# Nanobody substitutions against a GIY-YIG domain-containing protein

The nanobody covers a surface built from both helices and strands on its target, a GIY-YIG domain-containing protein from Gammaproteobacteria. The helices mix small and hydrophobic residues with polar ones, while the strands contribute glutamines, a serine and a leucine.

Target sequence: MTEPVIWQLYMVQTAAGALYTGITLDVIRRFRQHQQGTGAKALRGKGPLSLQYSSVVGSRAAASRLEYQVKQLTRGKKLQIIASQPASLADWLTQNG

Starting nanobody: DVQLVESGGGLVQPGGSLRLSCAASGFTSGILVQGWFRQAPGKEREFIGAILLDSGSTFYAVSEKGRFTISRDNSKNTLYLQMNSLRPEDTAVYYCAALAQSRVTRVLERYWGQGTLVTVSS

Predicted starting complex, target first:
């Protein structure tokens, strides 16, 4: 019996200080792809990169909704997520988003 | 050589109040966020609240119910946590934390103090 597929949300900081949000099944593997230049086109040449936040979400649909919400946040709100490291990003966004 | 030094912890009776302090030094690139966490015995470290230094805005954990207030004295580079109506379940080591850019790499890094113990007991 196969375990359910669990999507994760993560945030990466570029060398210029910009914050990139993504979703994936494996944050460690995806982050290494970004570091190596084989990941997202938007992150190529933007190194050194730093992984600043990750959170287990659940279904791809749930992760996509959270990704969209996080991408709409101000930099200050994104820093609040990074600083507080919420275990439930969904709950955090309900209260602060 | 960055430092965060907490003080003000101690033994307090239920219903009492306590103010914690966190003095920051050595952050030449500046602190972006400064805040408080706590860790009770056998539990994971729990976010309490923080302040964004550029705007002065405070924000608190979703579970926080208004008994704790964060403030900062920018002239002293010191963060405060005012704790009221304390209960035995507030017993924990309280940690100051800061999110700041590294001078060298400009990567956001999290810095921790050593912690100060608060015990709420009759």
């Amino acid at each position: 019996m196969t375990e359910p597929v669990i999507w994760q949300l993560y945030m990466v900081q570029t060398a210029a200080g910009a914050l990139y949000t993504g979703i994936t099944l494996d944050v460690i593997r995806r982050f290494r792809q970004h570091q190596q230049g084989t990941g997202a086109k938007a992150l190529r040449g933007k190194g050194p990169l730093s992984l600043q936040y990750s959170s287990v979400v659940g279904s791809r649909a749930a992760a996509s909704r959270l990704e969209y919400q996080v991408k709409q946040l101000t930099r200050g709100k994104k820093l609040q997520i990074i600083a507080s490291q919420p275990a439930s990003l969904a709950d955090w966004l309900t209260q602060n988003g | 050589d960055v430092q965060l030094v907490e003080s003000g912890g101690g033994l307090v009776q239920p219903g009492g109040s306590l103010r914690l302090s966190c003095a920051a030094s050595g952050f030449t690139s500046g602190i972006l966020v400064q805040g408080w966490f706590r860790q009770a015995p056998g539990k994971e470290r729990e976010f309490i609240g923080a302040i964004l230094l550029d705007s002065g805005s405070t924000f608190y954990a979703v579970s926080e119910k208004g008994r704790f207030t964060i403030s900062r004295d920018n002239s002293k580079n010191t963060l405060y946590l005012q704790m009221n109506s304390l209960r035995p379940e507030d017993t924990a080591v309280y940690y100051c934390a800061a999110l700041a850019q590294s001078r060298v790499t400009r990567v956001l890094e999290r810095y921790w103090g050593q912690g100060t113990l608060v015990t709420v007991s009759s």

All structures and outcomes here are computed predictions, and none comes from an experiment. Residues are numbered sequentially along each chain, not by an antibody scheme. Every substitution is in the nanobody, and each mutant is compared with its parent, the best design so far.

## p.Leu99Arg

Problem: Leu99, in the CDR3 loop, rests against target Ile82 and Ala83. What does arginine do here?

Solution: The mutant is predicted to bind much more weakly, so the parent stays. No reliable binding arrangement emerges, plausibly because a charged group is costly to bury against nonpolar side chains.

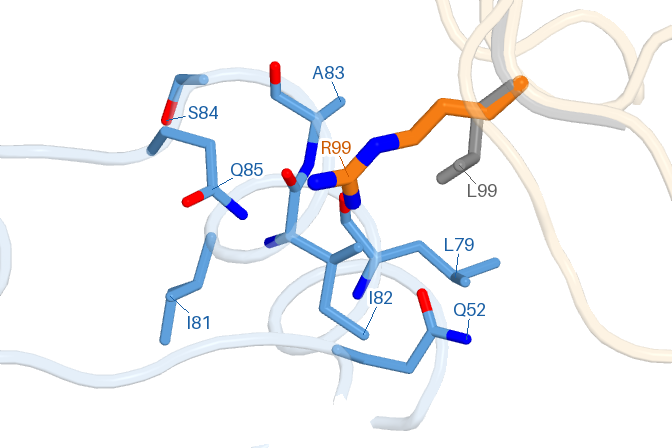
The p.Leu99Arg mutant laid onto the parent's pose, with the old side chain gray, the new one orange and target residues, including Ile82 and Ala83, blue. Each close-up shows one of several predicted models, with close polar atoms joined by dashes; the description keeps to bonds found in a majority of the models.

## p.Leu99Phe

Problem: How does phenylalanine compare with Leu99 against target Ile82 and Ala83?

Solution: Predicted binding is far weaker, and leucine remains. The mutant cannot be placed on the target with confidence. Hydrophobicity alone seems insufficient, and a rigid ring may not fit where leucine does.

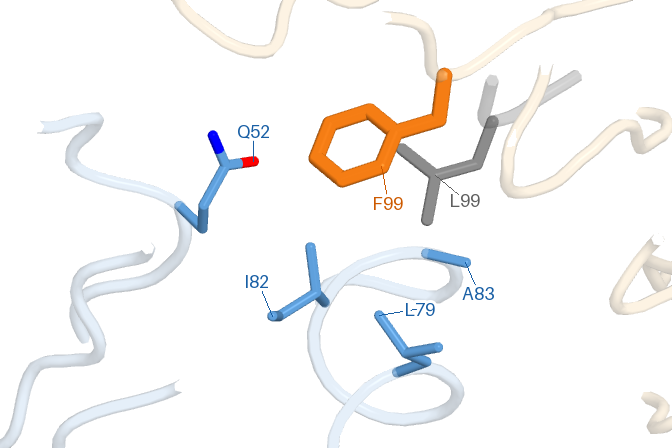
The p.Leu99Phe substitution beside target Leu79, Ile82 and Ala83.

## p.Val107Thr

Problem: Val107 in CDR3 lies against Ser50 on a target strand. What happens with threonine?

Solution: Predicted binding is essentially unchanged, and the parent is kept. Threonine swaps a methyl for a hydroxyl and still meets target Ser50, suggesting that this spot tolerates some polarity.

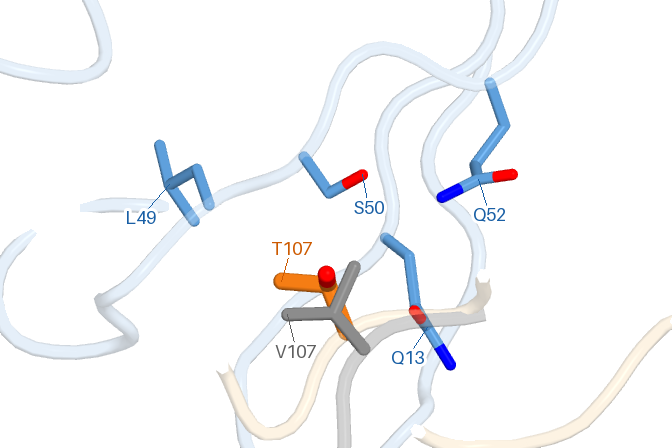
The p.Val107Thr substitution near target Ser50 and Gln52.

## p.Gln101Asn

Problem: Gln101 in CDR3 only grazes target Gln13. What follows from shortening it to asparagine?

Solution: This mutant is predicted to bind more tightly and becomes the parent. Asn101 keeps the amide group and the same marginal contact with target Gln13, so the contacts do not explain the gain.

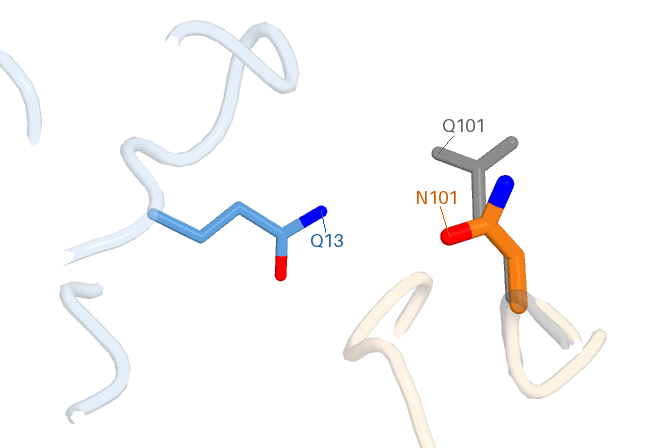
The p.Gln101Asn substitution with target Gln13.

## p.Leu108Thr

Problem: Leu108 in CDR3 nestles against target Gln13 and Gln52 and forms backbone hydrogen bonds with both. How does threonine fare?

Solution: The mutant is expected to bind more weakly and is set aside. Thr108 keeps both interactions with target Gln52 and hydrogen-bonds to Gln13, but loses the snug fit against the latter. Nanobody Val107 gains contact with target Pro48. A small polar residue probably cannot replace leucine's nonpolar bulk.

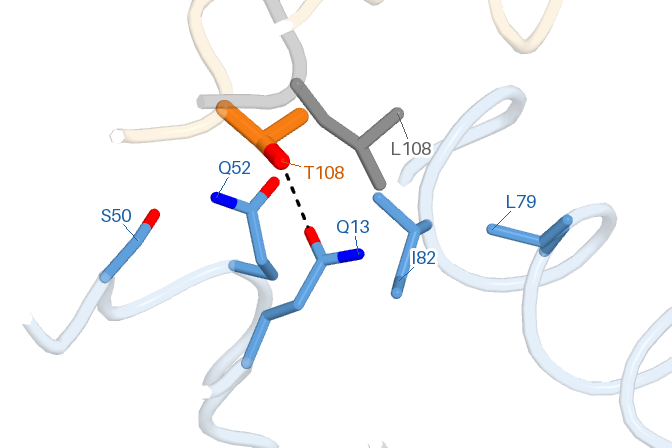
The p.Leu108Thr substitution among target Gln13, Gln52, Leu79 and Ile82.

## p.Leu108His

Problem: What if histidine takes the place of Leu108 beside target Gln13 and Gln52?

Solution: Much weaker binding is predicted, so leucine stays. The mutant's position on the target is uncertain. A flat, polar ring may be a poor match for the space that leucine fills.

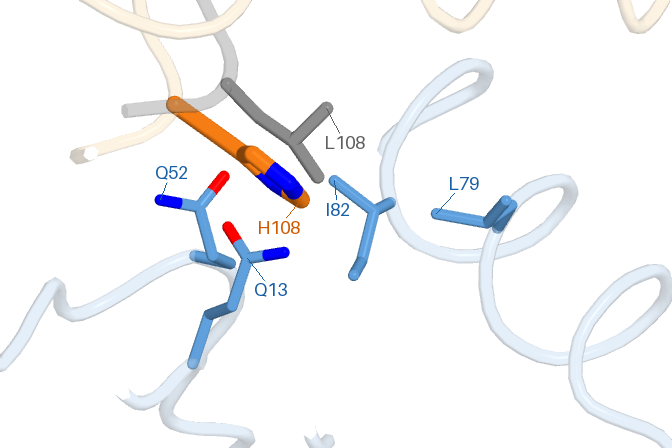
The p.Leu108His substitution with target Gln13, Gln52, Leu79 and Ile82.

## p.Val107Leu

Problem: Val107 touches target Ser50. Does the larger leucine make a difference?

Solution: The mutant is predicted to bind about as tightly as the parent, which is retained. Leu107 reaches target Pro48 as well as Ser50, but the added contact apparently contributes little.

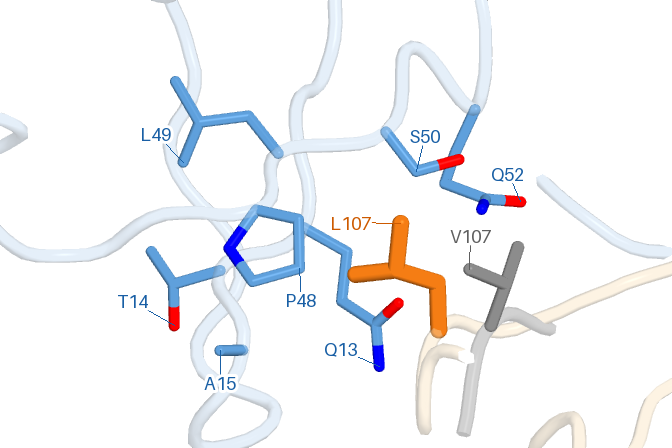
The p.Val107Leu substitution alongside target Pro48 and Ser50.

## p.Arg106Lys

Problem: Arg106 in CDR3 makes only glancing contact with target Gln13. What is the effect of lysine?

Solution: Modelled binding holds level, and arginine is kept. Lysine preserves both the positive charge and the faint contact, so the interface probably changes very little.

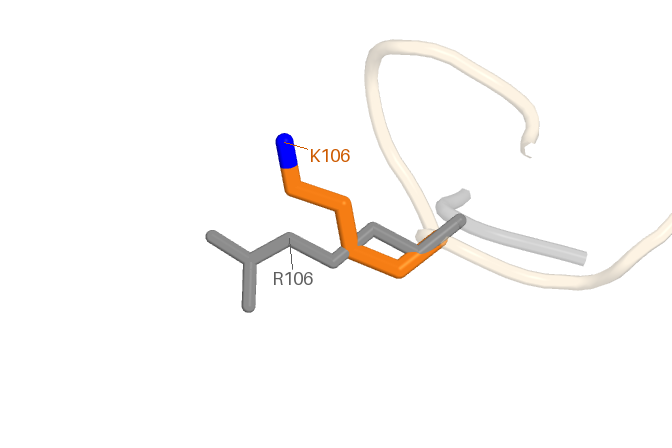
The p.Arg106Lys substitution, with no target residue close enough to be drawn.

## p.Arg110Val

Problem: Arg110 in CDR3 hydrogen-bonds to the backbone of target Ile82 and Ala83. How does valine perform there?

Solution: The prediction is weaker binding, and the parent stands. Val110 makes no lasting contact with the target, although nanobody Leu32 now meets target Leu79. Valine is probably too short to span the gap.

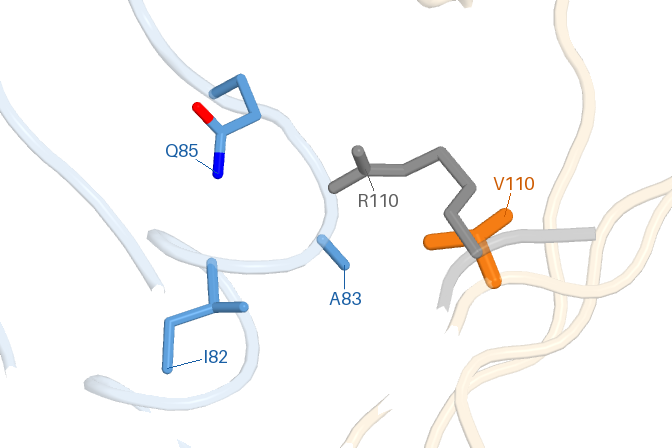
The p.Arg110Val substitution with target Ile82, Ala83 and Gln85.

## p.Arg110Lys

Problem: What happens when lysine replaces Arg110, which hydrogen-bonds to the target backbone at Ile82 and Ala83?

Solution: Mutant and parent are expected to bind similarly, so the parent continues. Lys110 retains the bond to the backbone of target Ala83. A long side chain that still reaches the helix appears sufficient.

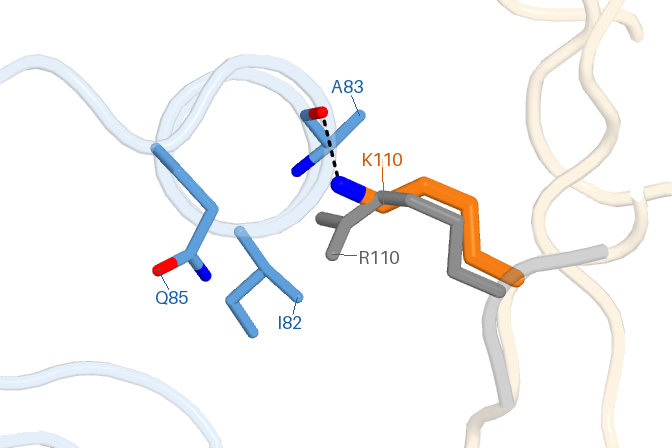
The p.Arg110Lys substitution near target Ile82, Ala83 and Gln85.

## p.Leu52Tyr

Problem: Leu52 in CDR2 sits against Gly76 and Gln80 on a target helix. What does tyrosine do at this position?

Solution: The mutant is predicted to bind far more weakly and is dropped. Its complex is too uncertain for contacts to be assigned. Glycine lets a partner approach the helix closely, which may leave no room for a broad, rigid ring.

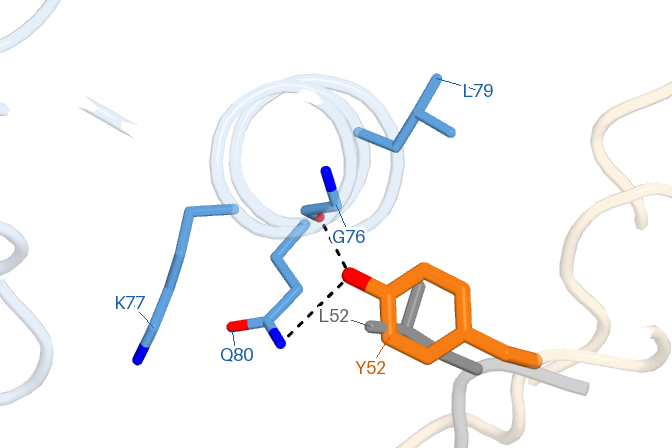
The p.Leu52Tyr substitution beside target Gly76, Lys77, Leu79 and Gln80.

## p.Leu52Met

Problem: How does methionine compare with Leu52 against target Gly76 and Gln80?

Solution: Tighter binding is predicted, and this mutant becomes the parent. Met52 keeps both contacts, while nanobody Leu108 gains one with target Leu79. The flexible, unbranched chain may follow the helix more closely and let the nanobody settle.

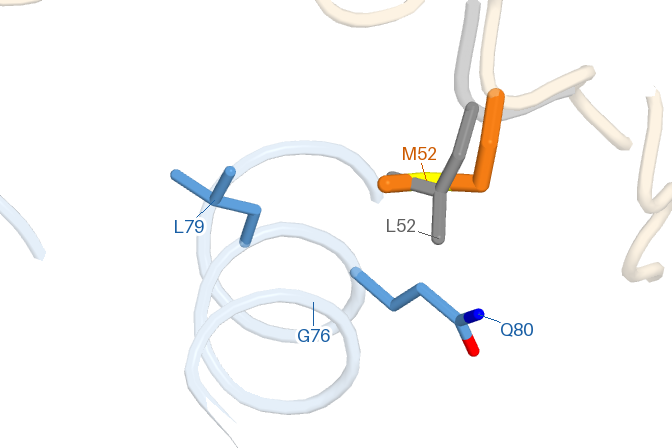
The p.Leu52Met substitution beside target Gly76, Leu79 and Gln80.

## p.Arg106Lys with Met52

Problem: Arg106 still only brushes target Gln13. What does lysine do in this parent?

Solution: Predicted affinity stays about the same, and the substitution is not carried forward. Lys106 is just as marginal to the interface, again suggesting that either basic residue serves.

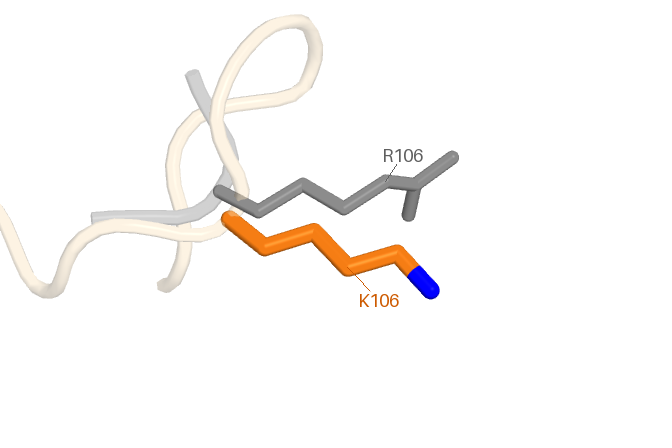
The p.Arg106Lys substitution, with the target too distant to be drawn.

## p.Leu108Lys

Problem: Leu108 now touches target Leu79, in addition to its contacts and backbone hydrogen bonds with target Gln13 and Gln52. How does lysine fare?

Solution: The mutant is expected to bind much more weakly, leaving the parent in place. No dependable bound structure is obtained. Lysine probably puts a charge where a nonpolar side chain is preferred, with target Arg75 nearby.

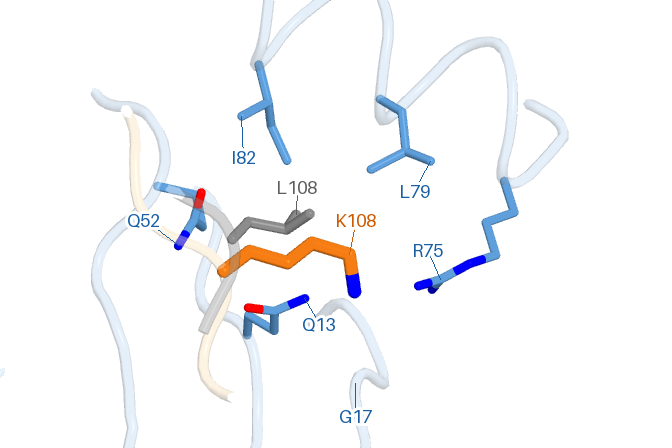
The p.Leu108Lys substitution among target Gln13, Gln52, Arg75 and Leu79.

## p.Phe59Met

Problem: Phe59 in CDR2 leans on target Gln80. What is the effect of methionine?

Solution: Predicted binding weakens sharply, so phenylalanine stays. Met59 still meets target Gln80 and adds Trp92, so the contacts alone do not explain the loss. The flat aromatic face may fit in a way that a flexible chain cannot.

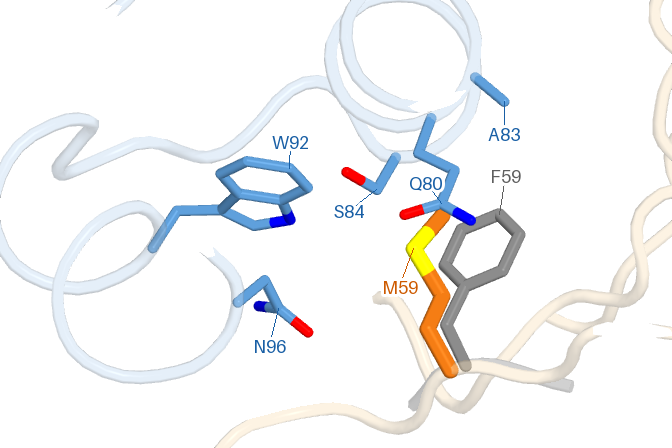
The p.Phe59Met substitution near target Gln80 and Trp92.

## p.Asn101Arg

Problem: Asn101 in CDR3 lies just within reach of target Gln13. What changes with arginine?

Solution: This mutant is predicted to bind more weakly, and asparagine is retained. Arg101 brings its positive charge close to target Arg75, making repulsion a likely cause. Nanobody Leu108 also loses its contact with target Leu79.

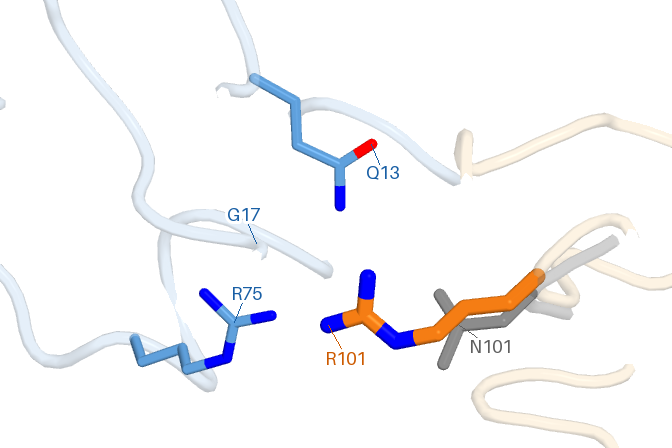
The p.Asn101Arg substitution with target Gln13, Gly17 and Arg75.

## p.Arg110Met

Problem: In the current parent, Arg110 hydrogen-bonds to the backbone of target Ile82 and lies against target Gln85. How does methionine compare?

Solution: The mutant is predicted to bind more tightly and takes over as parent. Met110 rests on target Ala83, and Tyr60 in the nanobody framework gains a backbone hydrogen bond to target Gln95. Together with the valine and lysine mutants, this suggests that reach matters more than charge, and that nonpolar contact suits the alanine.

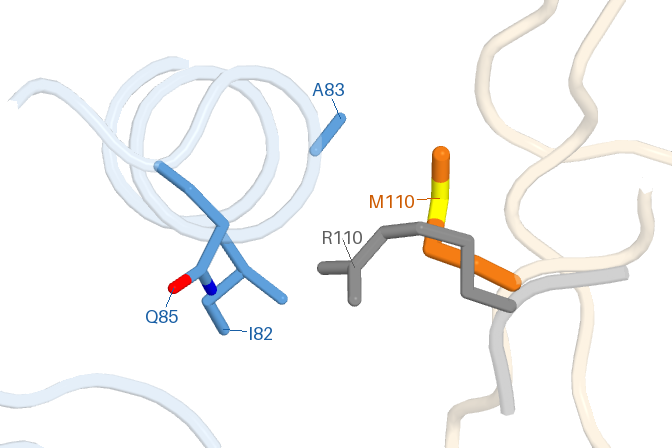
The p.Arg110Met substitution beside target Ile82, Ala83 and Gln85.

## p.Leu108His with Met52 and Met110

Problem: Leu108 contacts target Gln13, Gln52 and Leu79, with backbone hydrogen bonds to both glutamines. What does histidine do in this parent?

Solution: Far weaker binding is predicted, and leucine is kept. His108 preserves the glutamine interactions and adds a hydrogen bond to target Gln13, but loses Leu79. Nanobody Tyr60 loses its bond to target Gln95, and nanobody Val62 its contact with target Asp91. The new hydrogen bond apparently cannot make up for leucine's nonpolar fit.

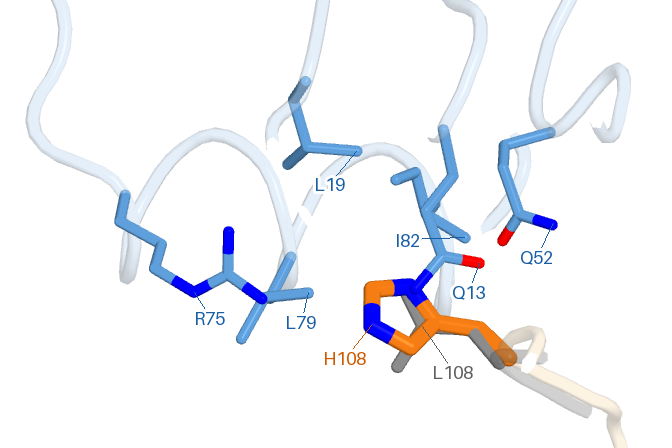
The p.Leu108His substitution among target Gln13, Leu19, Gln52 and Leu79.

## p.Phe59Leu

Problem: What happens when leucine replaces the Phe59 ring against target Gln80?

Solution: The mutant is expected to bind more weakly, so the parent remains. Leu59 touches target Gln80, Trp92 and Asn96. However, the bond from nanobody Tyr60 to target Gln95 disappears, as does the contact between nanobody Val62 and target Asp91. As with methionine, extra neighbours seem not to compensate for the missing ring.

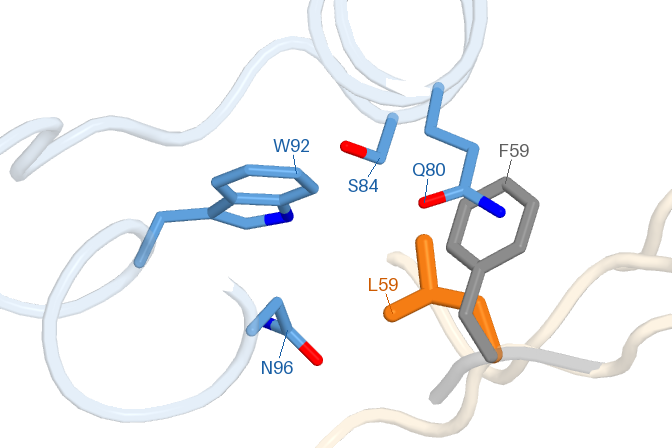
The p.Phe59Leu substitution near target Gln80, Trp92 and Asn96.

## p.Leu52Met, p.Gln101Asn and p.Arg110Met together

The best design in the series carries these three substitutions. It is predicted to bind much more tightly than the starting nanobody, and its interface is modelled with confidence.

Final nanobody: DVQLVESGGGLVQPGGSLRLSCAASGFTSGILVQGWFRQAPGKEREFIGAIMLDSGSTFYAVSEKGRFTISRDNSKNTLYLQMNSLRPEDTAVYYCAALANSRVTRVLEMYWGQGTLVTVSS

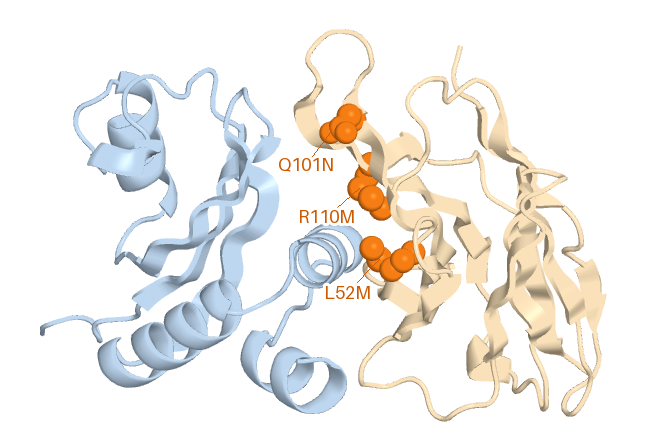
The whole final complex, with the target pale blue, the nanobody pale orange and the side chains of Met52, Asn101 and Met110 as orange spheres.

## What this target wants from a binder

The predictions favor well-fitted nonpolar side chains, even where the target surface is polar. In CDR3, Leu99 covers target Leu79, Ile82 and Ala83, while Leu108 bridges target Leu79 and the strand residues Gln13 and Gln52, where it also forms backbone hydrogen bonds. Leucine is preferred over every replacement tried at both positions. Nanobody position 110 needs enough length to reach the helix at target Ala83, with methionine the best option tested.

In CDR2, the predictions favor flexible methionine at position 52, against target Gly76 and Gln80, and aromatic phenylalanine at 59. Nanobody Val33, Phe47, Tyr60 and Val62 complete the interface, though their preferences are untested. At the nanobody's margins, asparagine is favored at 101, while 106 and 107 accept conservative changes.

The predictions argue against charges or rings at nanobody positions 99 and 108, a small polar residue at 108, a bulky ring at 52, loss of the ring at 59, a short side chain at 110, and a positive charge at 101 near target Arg75. Extra contacts alone do not guarantee tighter predicted binding, and the shape and chemistry of the side chain appear to matter more.